# Shaping a nanobody against TusB

A tryptophan on a helix of TusB, a sulfurtransferase complex subunit, lies among the aromatic and leucine side chains of a designed nanobody. The site around it includes helical surfaces, a loop phenylalanine and the edge of a strand.

Target sequence: MSTTLHILFSAELPPALARLWSPGDSLLLAGAAVTLALRARPDGGQPATALPAPVFALAADVQARGLGERWPAGTPLLEAEDWVRLVTRHDKSLSWS

Starting nanobody: QLQLVESGGGLVQAGGSLRLSCTASGRLAFTGWFRQGPGKEREFVALIYIPTGSTWYADSVKGRFTISRDNAKNTLYLQMNSLKSEDTAVYYCAALAYTDRPEEVKLYWGKGTRVTVSS

Computed backbone of the complex, before any changes:
């Protein structure tokens, strides 16, 4: 079936993204959205760390925000050429602001 | 539906300079340059991430090439200095740009502009 790359540009996870998620989809965190990979919500609210998988983040945005030393070891960072490869591996891409 | 139009390629002597241009007609998130040399796979050259203005360069071109953008003209530039024979390639403009459909983005490629560096 059709696969979608979801590119999130804001630090808020839209509920519509989870509803549109299908097998073979991927999430790319860009801009302020990279901060979502650092969030943990162990309280009774919605888990902030419950991102759909697989998830990737743009290295440039992590570095621009000074998050490199705090970045989780298991969360892949993409360099410039990797975003082109990721886009071409999916049938379409959606942006979320 | 987005059109990417490259220009500025040509024949240049080693050590010389060229400036490539890429004009887009749409709203962009990423844009950059890739190249394909004879018998090689297409490789990354330089990229601008539009929201922050951050730039990246392949190691082989760092210090020699400069990527820039004129937001008012929606035009991407690649200034290539100190050109070497290994820079001979077809250079492609690439952009992640919005389509007519809500929230949809798509990767677009230009048709390429040939750069030949002679010794």
């Amino acid at each position: 079936m059709s696969t979608t790359l979801h590119i999130l540009f804001s630090a808020e996870l839209p509920p519509a993204l989870a509803r549109l998620w299908s097998p073979g989809d991927s999430l790319l965190l860009a801009g302020a959205a990279v901060t979502l990979a650092l969030r943990a919500r162990p309280d009774g609210g919605q888990p902030a760390t419950a991102l759909p998988a697989p998830v990737f983040a743009l290295a440039a945005d992590v570095q621009a925000r000074g998050l490199g030393e705090r970045w989780p070891a298991g969360t892949p960072l993409l360099e410039a050429e990797d975003w082109v490869r990721l886009v071409t591996r999916h049938d379409k891409s959606l942006s979320w602001s | 539906q987005l059109q990417l139009v490259e220009s500025g390629g040509g024949l240049v002597q080693a050590g010389g300079s060229l400036r490539l241009s890429c004009t887009a007609s749409g709203r962009l998130a990423f844009t950059g340059w890739f190249r394909q040399g004879p018998g090689k796979e297409r490789e990354f050259v330089a990229l601008i991430y539009i929201p922050t203005g951050s730039t990246w360069y392949a190691d082989s071109v760092k210090g020699r090439f400069t990527i820039s953008r004129d937001n008012a003209k929606n035009t991407l530039y690649l200034q290539m200095n100190s050109l070497k024979s290994e820079d001979t390639a077809v250079y492609y403009c690439a952009a992640l740009a919005y389509t007519d459909r809500p929230e949809e983005v798509k990767l677009y490629w230009g048709k390429g502009t040939r750069v030949t560096v002679s010794s």

That tryptophan, target Trp83, meets binder Phe30, Leu47, Leu96 and Leu107. Nearby, binder Glu103 and Val105 form backbone hydrogen bonds with target strand residues Ser95 and Ser93, respectively. Numbering runs sequentially along each chain and follows no antibody scheme.

All structures and effects on binding here are computed, not measured. Each variant is made from the best design so far, called the template, and every mutation is in the binder.

## p.Phe30Leu/p.Glu103Leu

Set against the starting template, p.Phe30Leu/p.Glu103Leu is predicted to outperform it. Leu30 keeps target Trp83 but gives up Leu58. Leu103 retains the backbone bond to target Ser95 and the contact with Trp96, and adds Leu94. A nonpolar side chain plausibly suits these hydrophobic neighbors, although neither mutation can be credited alone. Both enter the template.

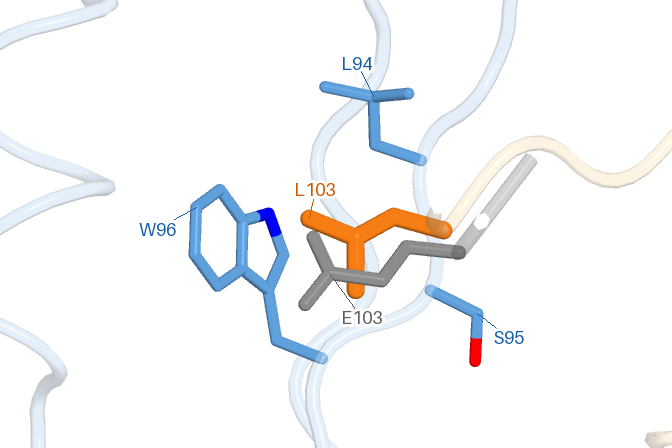
Position 103 with p.Glu103Leu, the old side chain gray, the new one orange, and target Leu94, Ser95 and Trp96 blue. Dashes in these pictures mark polar contacts in a single prediction; the description keeps to bonds found in a majority of the models.

## p.Leu107Glu

Our model suggests that p.Leu107Glu severely hinders recognition of TusB. Leu107 rests against target Trp83, whereas the variant cannot be placed reliably. Burying a carboxylate in this nonpolar region is probably costly, and leucine stays.

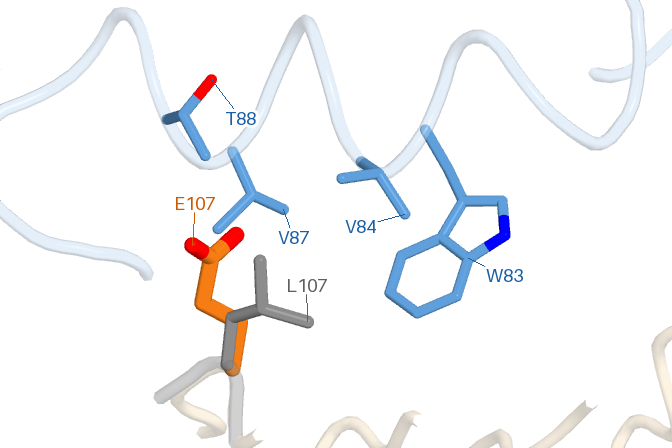
The p.Leu107Glu variant, overlaid on the template pose, beside target Trp83, Val84, Val87 and Thr88.

## p.Leu103Val/p.Glu104Trp

With p.Leu103Val/p.Glu104Trp, predicted binding is far looser than the template's. Leu103 lies against target Leu94 and Trp96, while Glu104 only grazes the strand. Valine shortens one side chain and tryptophan enlarges the other, but no dependable structure emerges to distinguish their effects. Neither is kept.

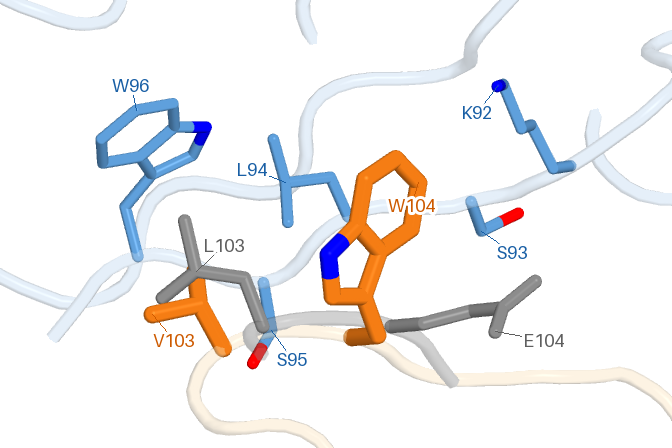
Mutations p.Leu103Val/p.Glu104Trp beside target Lys92 through Trp96.

## p.Glu104Val/p.Val105Ser

As long as it carries p.Glu104Val/p.Val105Ser, the binder is expected to fall far short of the template. Val105 normally adds packing against target Ser93 and Ser95 to its backbone bond. Serine offers less nonpolar surface and favors strands less, but the variant's placement is uncertain, and losing Glu104 may matter too. The template stands.

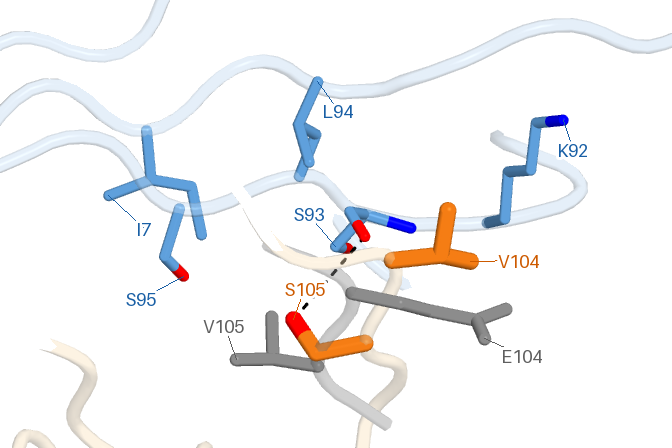
Mutations p.Glu104Val/p.Val105Ser with target Ile7 and Lys92 through Ser95.

## p.Leu47Ile/p.Glu104Lys

The pair p.Leu47Ile/p.Glu104Lys is predicted to underperform the template by a wide margin. Leu47 touches target Ala80 and Trp83, a fit that isoleucine's earlier branch could disturb, while lysine reverses the charge at 104. No trustworthy complex results, leaving the cause open, and both are dropped.

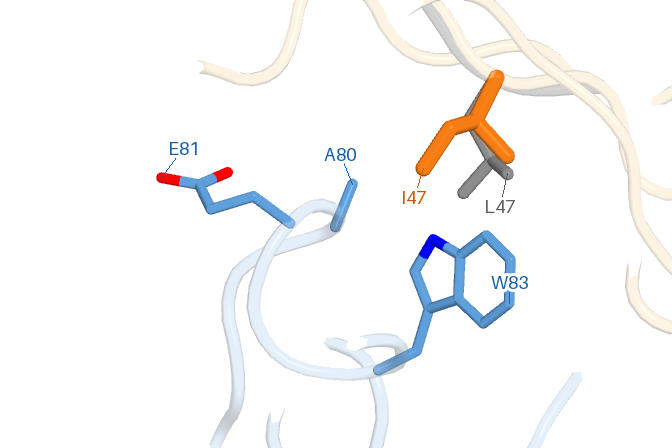
Mutation p.Leu47Ile, overlaid on the template pose, near target Ala80, Glu81 and Trp83.

## p.Leu30Asp

Modelling suggests that p.Leu30Asp greatly impairs recognition. Leu30 contacts target Trp83, and with aspartate the binder finds no convincing position. A short, charged side chain presumably covers the indole ring poorly and resists shedding its water. Leucine remains.

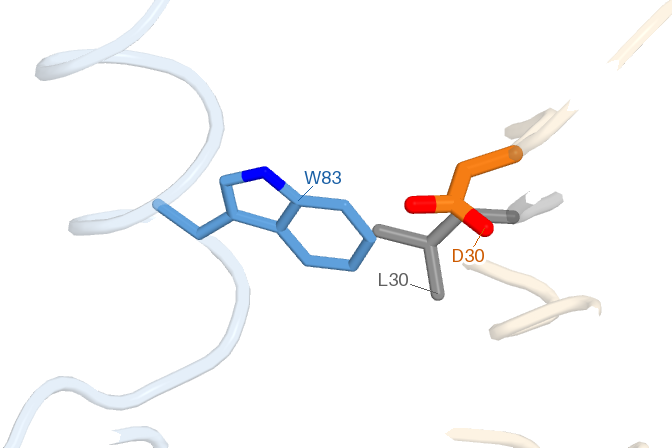
Mutation p.Leu30Asp next to target Trp83.

## p.Tyr49Trp/p.Leu103Asp

For p.Tyr49Trp/p.Leu103Asp, the computed outcome is looser binding than the template's. Position 49 trades target Leu58 for Phe9. Asp103 preserves the backbone bond to target Ser95 but loses Leu94 and Trp96. That lost packing may explain the decline, though Trp49 could share responsibility. Neither is adopted.

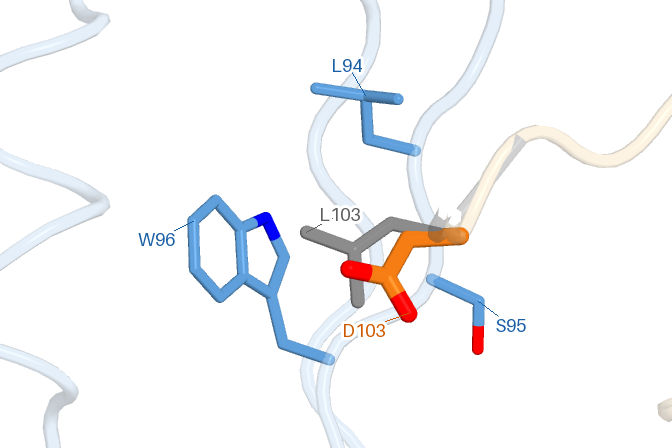
Mutation p.Leu103Asp alongside target Leu94, Ser95 and Trp96.

## p.Leu47Val/p.Tyr98Leu

With p.Leu47Val/p.Tyr98Leu included, the binder is expected to underperform the template. Val47 still reaches target Ala80 but no longer Trp83. Leu98 merely brushes target Ser95, where tyrosine both packs and hydrogen-bonds. The smaller side chains appear to leave the interface underfilled, and the template is unchanged.

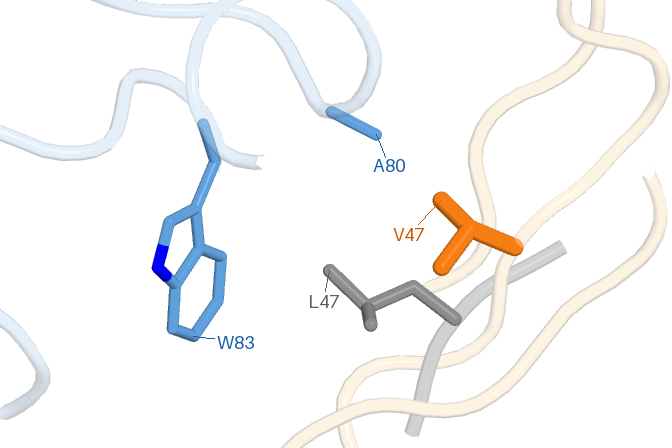
Mutation p.Leu47Val near target Ala80 and Trp83.

## p.Leu30Tyr/p.Leu96Val

Against the template, p.Leu30Tyr/p.Leu96Val ranks far lower in predicted binding. Both leucines touch target Trp83, and Leu96 also meets Val87. Enlarging one while shortening the other may spoil the fit around the indole, but the new geometry is too uncertain to tell. Both leucines stay.

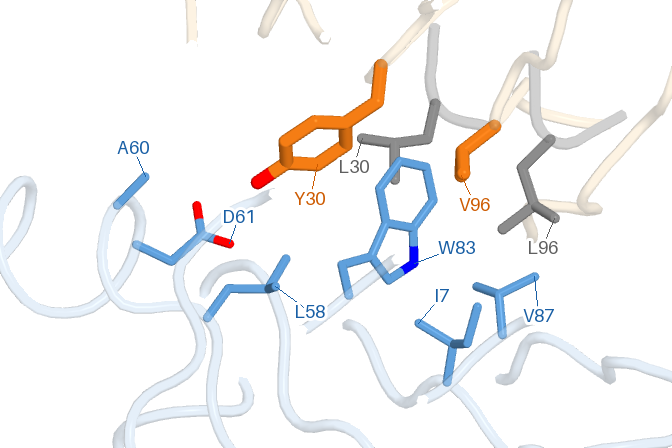
Mutations p.Leu30Tyr/p.Leu96Val amid target residues including Leu58, Trp83 and Val87.

## p.Glu104His

Our model suggests that p.Glu104His alone sharply hinders recognition. Glu104 makes only glancing contact with target Lys92, Ser93 and Leu94, yet histidine leaves no reliable complex. The contacts do not explain so large an effect. Glutamate is retained.

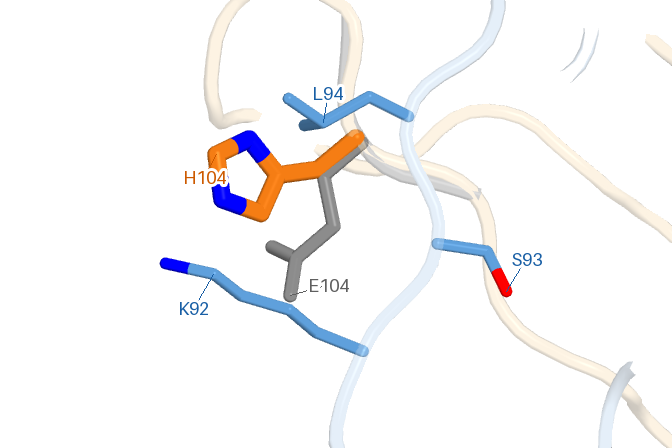
Mutation p.Glu104His beside target Lys92, Ser93 and Leu94.

## p.Leu30Phe/p.Glu104Gly

The variant p.Leu30Phe/p.Glu104Gly is computed to bind far more loosely than the template. Its placement is unresolved. Phenylalanine at 30 can sit against target Trp83, as in the starting design, so suspicion falls on glycine, which may make the binder's loop too flexible. The pair cannot establish this, and neither is kept.

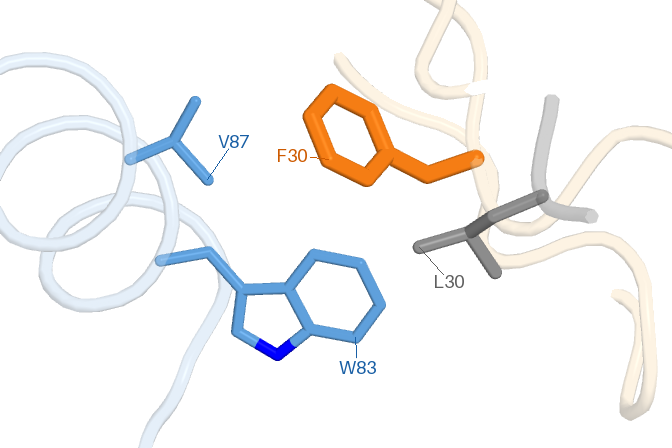
Mutation p.Leu30Phe with target Trp83 and Val87.

## p.Glu104Tyr

As long as p.Glu104Tyr is present, the binder is expected to trail the template badly. Again a marginal contact with the target strand is altered and no credible arrangement remains. Glutamate, which stays, may support the loop's shape or offer a favorable charge near target Lys92, but both ideas are inferences.

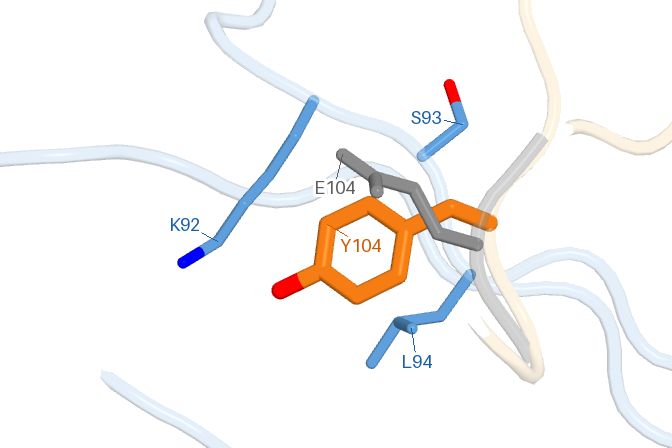
Mutation p.Glu104Tyr beside target Lys92, Ser93 and Leu94.

## p.Leu103Glu/p.Val105Gln

The combination p.Leu103Glu/p.Val105Gln is predicted to underperform the template greatly. Both nonpolar residues that pair with the target strand become polar, and no bound position is well defined. Glu103 is accommodated in the starting design, which casts suspicion on Gln105 or on the two together. Both are discarded.

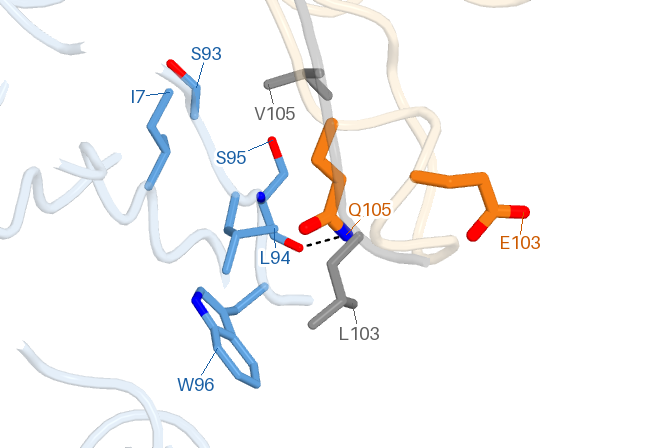
Mutations p.Leu103Glu/p.Val105Gln with target Ile7 and Ser93 through Trp96.

## p.Trp56His/p.Val105Gln

Modelling suggests that p.Trp56His/p.Val105Gln strongly hinders recognition. The smaller His56 keeps target Ala80 but loses Ala60. Gln105 holds the backbone bond to target Ser93 and exchanges packing on Ser95 for a hydrogen bond. Despite some new contacts elsewhere, binder Leu47 and Leu96 both leave target Trp83. The added hydrogen bond apparently cannot offset the disrupted packing, so the template stands.

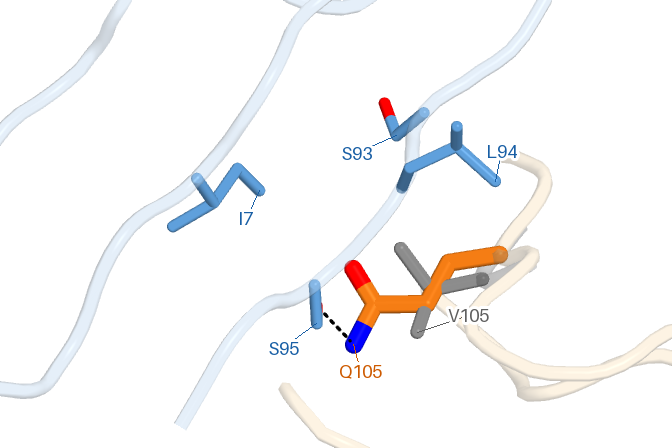
Mutation p.Val105Gln near target Ile7, Ser93, Leu94 and Ser95.

## p.Ser54Thr/p.Tyr98Phe

With p.Ser54Thr/p.Tyr98Phe, predicted binding is tighter than the template's. Ser54 has no steady partner, whereas threonine, a methyl group larger, reaches target Ala60. Phe98 forfeits the hydrogen bond to target Ser95 but still packs there and gains Phe9. Other contacts rearrange, with binder Ala29 meeting target Trp83 as Leu47 and Leu107 leave it. The new nonpolar contacts may account for the gain, though neither mutation is tested alone. Both join the template.

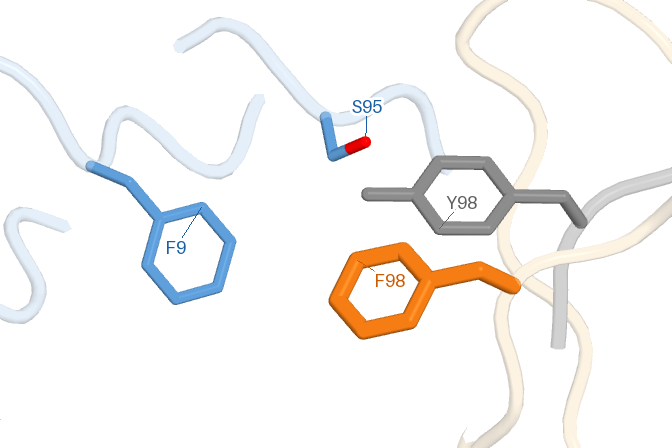
Mutation p.Tyr98Phe with target Phe9 and Ser95.

## p.Tyr49Val

As long as p.Tyr49Val is included, the binder is expected to outbind the template by a large margin. In the template, Tyr49 touches target Leu58, Ala60, Asp61 and Trp83 and hydrogen-bonds to Asp61. Valine touches only target Phe9, but the whole binder shifts. Its Ala29 moves from target Trp83 to Phe9, its Phe34 gains Trp83, and its Phe44 regains Ala80. Removing a bulky ring seemingly lets the surfaces settle together better, even at the cost of some contacts. This variant becomes the template.

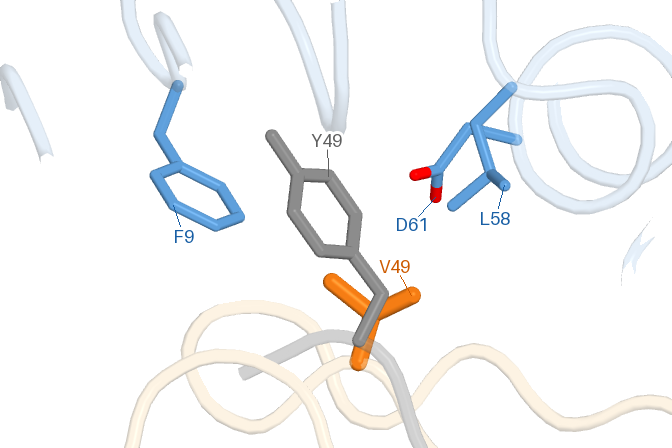
Mutation p.Tyr49Val, with the old binder overlaid on the new pose, near target Phe9, Leu58 and Asp61.

## p.Leu30Gln/p.Leu107Tyr

Set against this template, p.Leu30Gln/p.Leu107Tyr is predicted to fare far worse. Gln30 still meets target Trp83, now with a polar side chain. Tyr107 keeps target Val84 but trades Trp83 for Val87, and binder Phe34 and Leu47 also lose Trp83. The hydrophobic enclosure of the indole seems to weaken, and neither mutation is kept.

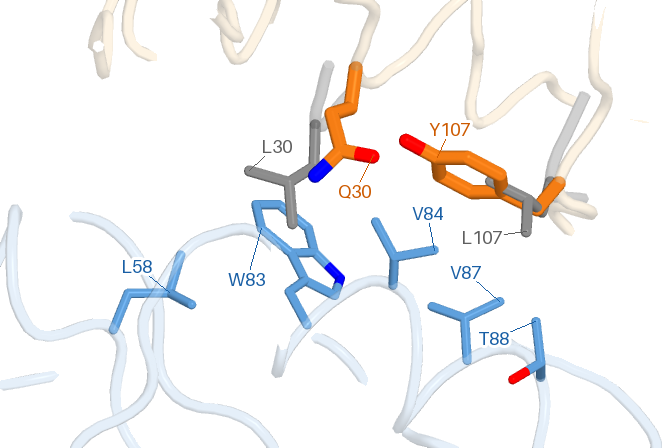
Mutations p.Leu30Gln/p.Leu107Tyr among target Leu58, Trp83, Val84, Val87 and Thr88.

## p.Ala29Met/p.Pro51Trp

Our model suggests that p.Ala29Met/p.Pro51Trp severely hinders recognition. Both positions touch target Phe9 before and after, but binder Val49, Phe34 and Thr54 lose target Phe9, Trp83 and Ala60, respectively. The added bulk may prop the surfaces apart. Both mutations are rejected.

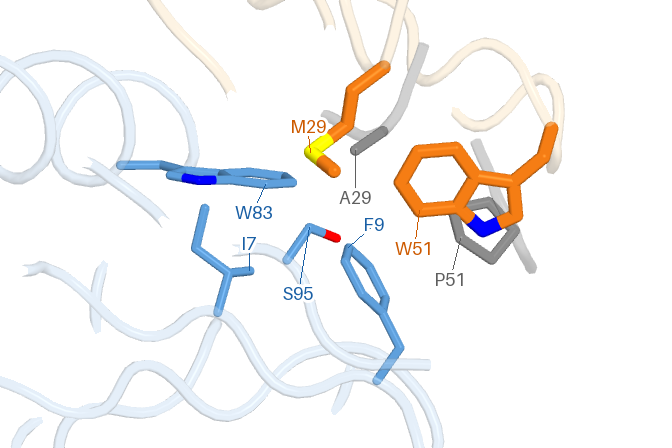
Mutations p.Ala29Met/p.Pro51Trp with target Ile7, Phe9, Trp83 and Ser95.

## The resulting design

The best design carries p.Phe30Leu/p.Tyr49Val/p.Ser54Thr/p.Tyr98Phe/p.Glu103Leu. Its predicted binding is far better than that of the start, and its interface is modelled with confidence.

Final nanobody: QLQLVESGGGLVQAGGSLRLSCTASGRLALTGWFRQGPGKEREFVALIVIPTGTTWYADSVKGRFTISRDNAKNTLYLQMNSLKSEDTAVYYCAALAFTDRPLEVKLYWGKGTRVTVSS

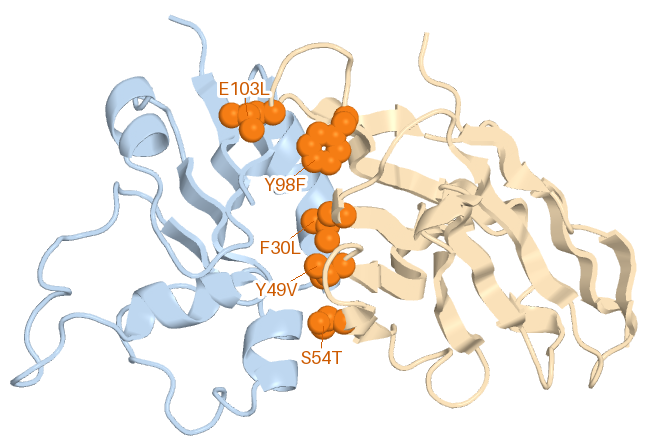
The whole final complex, with TusB pale blue, the binder pale orange and side chains that differ from the start as orange spheres.

The predictions favor a hydrophobic enclosure for target Trp83 and its helix, built from binder leucines 30, 47, 96 and 107 together with Phe34, Phe44 and Trp109. Around target Phe9 they favor compact side chains, namely binder Ala29, Val49 and Pro51. Binder Thr54 and Trp56 cover target Ala60, and an aromatic ring at 98 lies on target Ser95.

Along the target strand, the preferred binder combines backbone hydrogen bonds with nonpolar side chains at Leu103 and Val105. It keeps Glu104 between them, since every variant replacing that residue fares far worse despite its slight contact. The predictions argue against charged or polar residues beside target Trp83, extra bulk around target Phe9, and giving up hydrophobic packing for a side-chain hydrogen bond.